Designing a minibinder against phosphomevalonate kinase

The target was phosphomevalonate kinase from Lophotrochozoa.

Target sequence: MSTPKTIIILSGKRKSGKDFVASLLQEKLDPNRCAILRLSYPLKSQYSKDHGLDLEKLLDASDFKELYRADMIRWGEEKRNQDPMYFIRAISSEPGAEKPIWVVSDARRRSDMDCLHQLFPNIILSLRIHAEEIVRRERGWQFVHGVDDAESECGLDGYNSFDHHLENDGDVNKLNDVIDNILRSHHLLS

Starting binder: MILTDEQREAAEELLKESQAEWDRLKAEEAATGGDDPKLKAQIEFVEDMLAFLNDLLEEDDEEKKQ

Nothing was measured in the lab: the structures were predicted, and each effect was judged by computation on the modelled interface.

The first step changed E to D at position 44 and A to R at position 51, both in the binder's second helix. Predicted affinity was higher. D44 traded a salt bridge with target R80 for one with target R109. Alanine 51 had only rested against target R108, whereas arginine also reached the target's S152 backbone and paired with its E153, plausibly offsetting the nearby positive charges of target R14 and R108. Either edit may have been responsible, and this design became the reference.

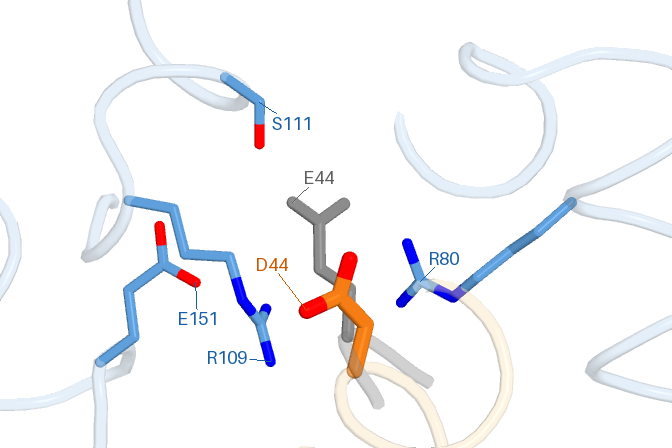
E to D at position 44 with target R80, R109 and E151; the old side chain is gray, the new one orange and target residues blue. Only one of the repeated predictions is pictured each time, with dashes for its possible hydrogen bonds; the description keeps to bonds found in a majority of the models.

Next came L to H at position 50 and R to Y at position 51. Predicted binding was sharply reduced. Histidine kept leucine's contact with target G146 and added a backbone hydrogen bond there. Tyrosine lay against target R14, R108 and V147, but lost the S152 bond and held E153 by a hydrogen bond alone. Losing the charge pair or the leucine could explain the drop, and neither edit was kept.

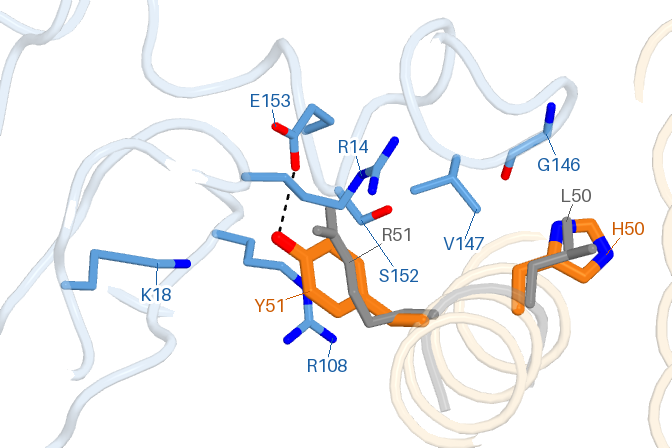
L to H at position 50 and R to Y at position 51, with target R14, R108, G146, S152 and E153.

With F to Y at position 45, predicted binding was essentially unchanged. The ring stayed against target I73 and G76, exchanging L43 and M72 for P42. Its hydroxyl found no hydrogen-bond partner, so phenylalanine remained at no apparent cost.

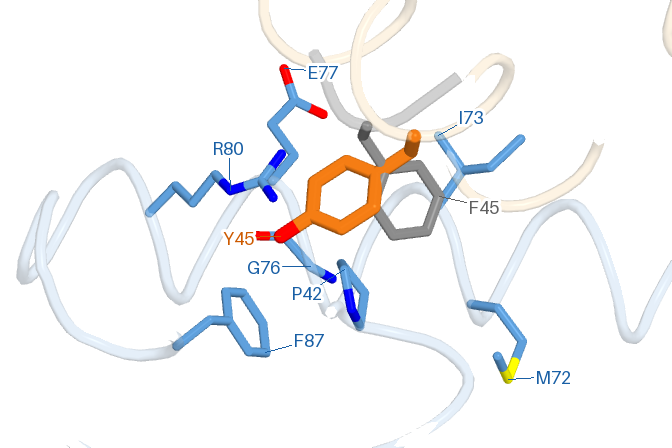
F to Y at position 45, with target P42, M72, I73 and G76.

E to W at position 17, in the first helix, together with N to L at position 54 performed like the reference in silico. Glutamate had only grazed target K65, while tryptophan lay on target R69 and I73. Leucine extended asparagine's contact with target V144 to R14 and V147. The extra packing brought no net gain and was not retained.

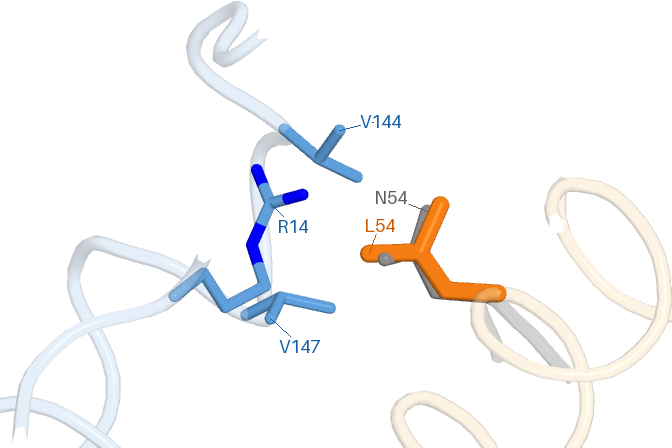
N to L at position 54, with target R14, V144 and V147.

The following step, L to W at position 14 and L to R at position 57, outperformed the reference in silico. Leucine 14 had touched target F64, and the broader indole spread over target L58, L59 and R69. Position 57 went from no stable contact to just brushing target V144. Tryptophan thus seemed the likelier contributor, though it was not tested alone. Both edits entered the reference.

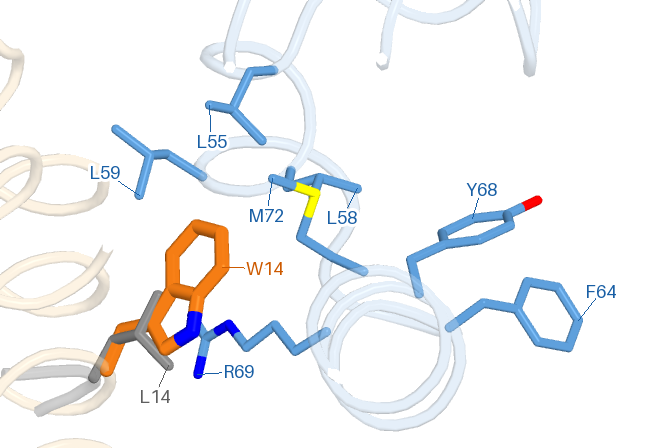
L to W at position 14, with target L58, L59, F64 and R69.

After E to L at position 17 and L to P at position 50, predicted affinity was much lower. Leucine 17 gave up a salt bridge with target R69 for contact with target F64. Proline still touched target G146, but it cannot donate a backbone hydrogen bond and may have strained the second helix, where binder D44 lost its salt bridge with target R109. The pair was discarded.

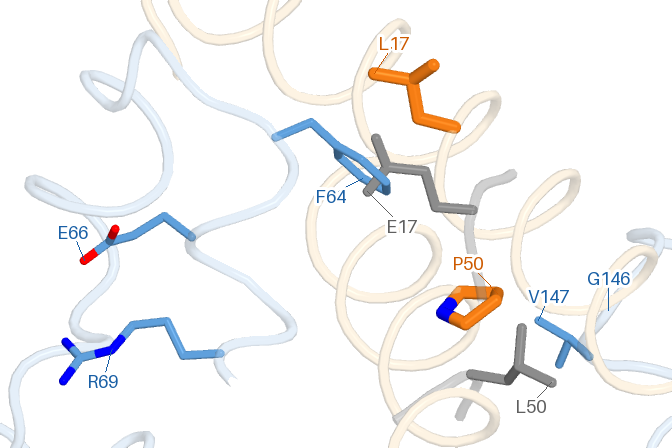
E to L at position 17 and L to P at position 50, with target F64, R69 and G146.

S to E at position 18 improved predicted binding. Serine had made no lasting contact, whereas the longer, acidic glutamate lay along target R69 and formed a salt bridge with it. Binder E17 released R69 and was no longer near the like charge of target E66, and binder W14 shifted from R69 to target K65. Position 18 was apparently the better place from which to meet that arginine, and this single edit joined the reference.

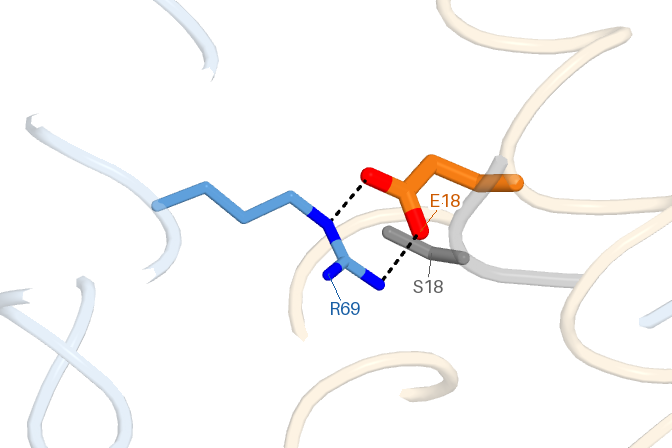
S to E at position 18, with target R69.

Predicted affinity held level with E to D at position 17 and M to F at position 49. The shorter acid preserved the salt bridge that glutamate now made with target K65. Phenylalanine kept methionine's contact with target L43 and added F64, without evident benefit. The reference stood.

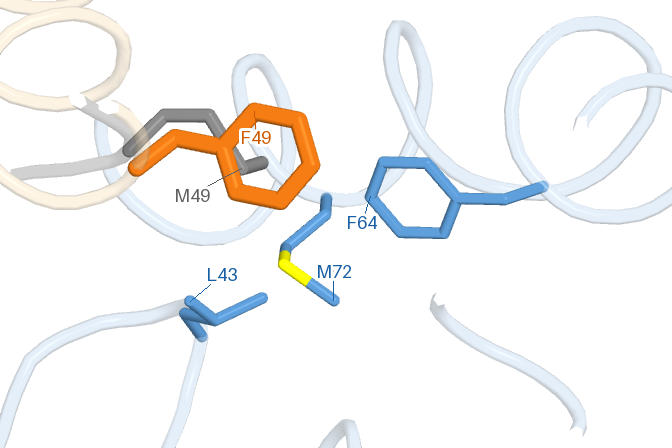
M to F at position 49, with target L43, F64 and M72.

M to L at position 1 also left predicted binding about the same and was not adopted. Both hydrophobic side chains rested on target L55 from the binder's terminal loop, which seemed to accept either shape.

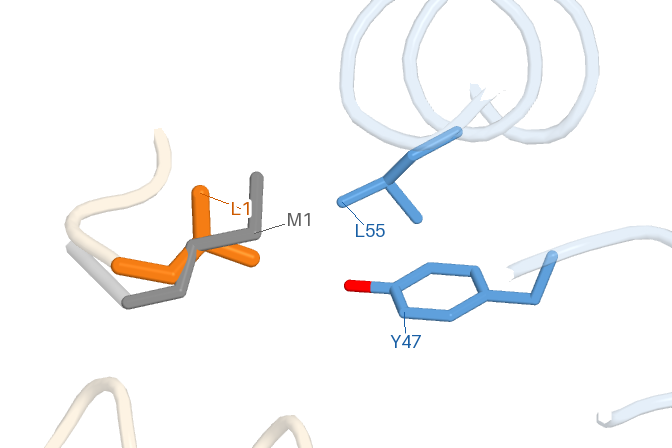
M to L at position 1, with target Y47 and L55.

Combining L to V at position 50 with N to H at position 54 underperformed badly in silico. The new residues kept the old partners, target G146 and V144 respectively, so local contacts explained little. Valine's branching suits a helix poorly, and binder E58 lost its salt bridge with target R14, either of which might have mattered. Both edits were dropped.

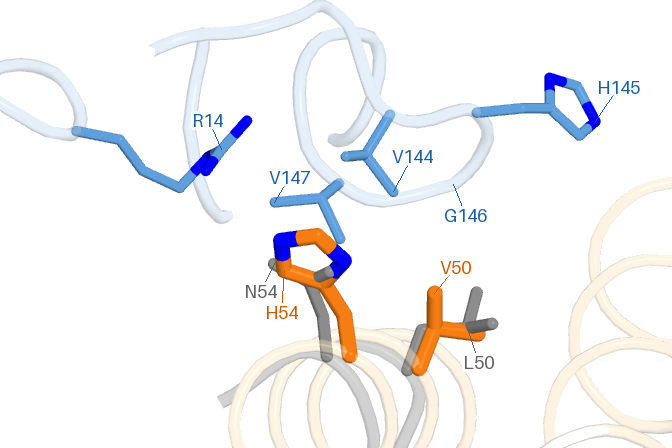
L to V at position 50 and N to H at position 54, with target R14, V144 and G146.

For E to T at position 17, predicted affinity was little changed. Threonine scarcely reached target K65 and could not keep the salt bridge, suggesting that this pairing contributed little. The reference kept its glutamate.

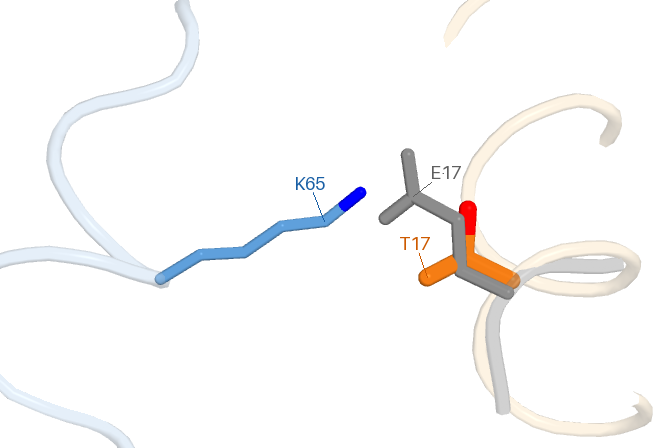
E to T at position 17, with target K65.

W to E at position 14 and W to L at position 22 greatly reduced predicted binding. Glutamate 14 gained a salt bridge with target K65 but lost target L58. Tryptophan 22 had covered target H145, G146, D149 and A150, whereas leucine only skimmed G146. The loss of broad aromatic surface was the probable cause, although the two shares could not be separated. Both tryptophans stayed.

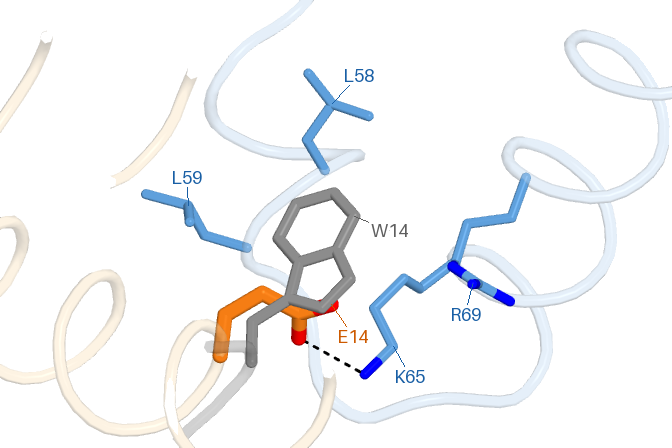
W to E at position 14, with target L58, L59 and K65.

A to Y at position 11 with E to Q at position 17 matched the reference in silico. Alanine had hardly met target L59, while tyrosine hydrogen-bonded to the target backbone at L55, E56 and L58. Glutamine turned the salt bridge with target K65 into a hydrogen bond. The new bonds may only have replaced those made to water, and neither edit was carried forward.

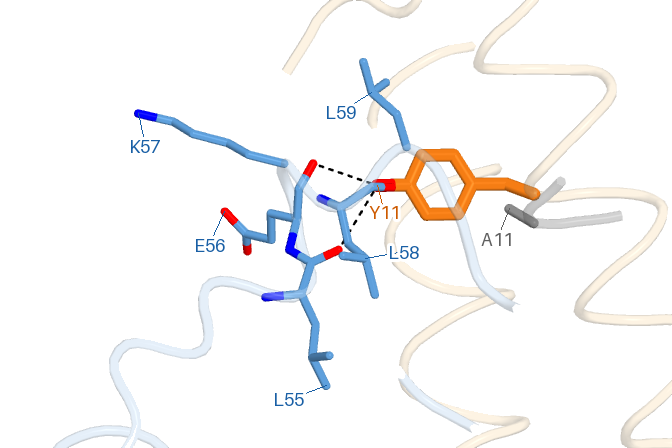
A to Y at position 11, with target L55, E56 and L58.

Predicted affinity was far lower with E to K at position 21 and N to Y at position 54. Position 21 went from grazing target R69 to a salt bridge with target E77, and tyrosine kept target V144 while adding a hydrogen bond to target R14. However, binder E17 and E18 lost their salt bridges with target K65 and R69. The added lysine may have disturbed that charged patch, or the ring may have fitted poorly. The reference was retained.

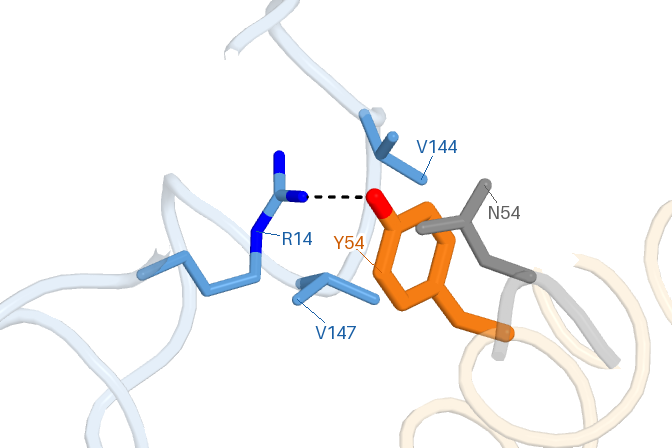
N to Y at position 54, with target R14, V144 and V147.

E to Y at position 29 and K to E at position 38 made no clear difference to predicted binding and were not kept. Position 29 had no persistent target contact either way, and position 38 remained at the fringe of target E77, probably too loosely engaged for charge to matter.

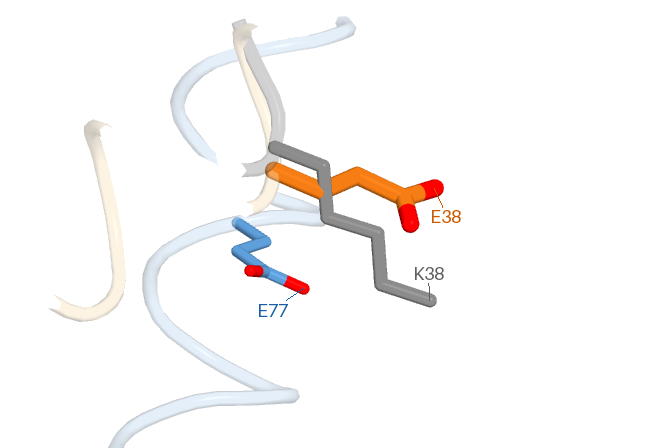
K to E at position 38, with target E77.

The best design carried W14, E18, D44, R51 and R57. It far outperformed the starting binder in silico, with a confidently predicted interface.

Final binder: MILTDEQREAAEEWLKEEQAEWDRLKAEEAATGGDDPKLKAQIDFVEDMLRFLNDLREEDDEEKKQ

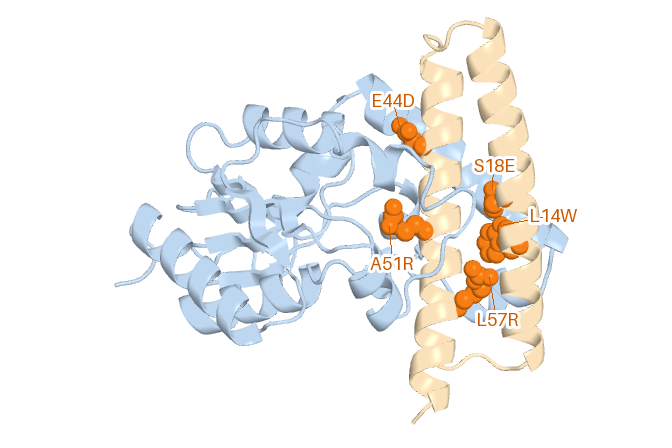
The final complex, with the target pale blue, the binder pale orange and side chains that differ from the start as orange spheres.

On the binder's first helix, the predictions favored an acid at position 18 facing target R69, the only gain traced to a single edit. They also favored tryptophans at 14, over target L58, L59 and K65, and at 22, over the target loop from H145 to A150. On the second helix, the favored design set acids at 44, 47 and 48 around target R109, arginine at 51 toward target S152 and E153, and an aromatic ring at 45 against target I73.

The predictions argued against replacing binder L50, removing both tryptophans or placing a ring at 54, since all such designs fared far worse, though each carried paired edits. Position 17 accepted varied side chains, and the swaps at 1, 11, 29, 38 and 49 brought no net gain. Additional contacts alone often failed to raise predicted affinity.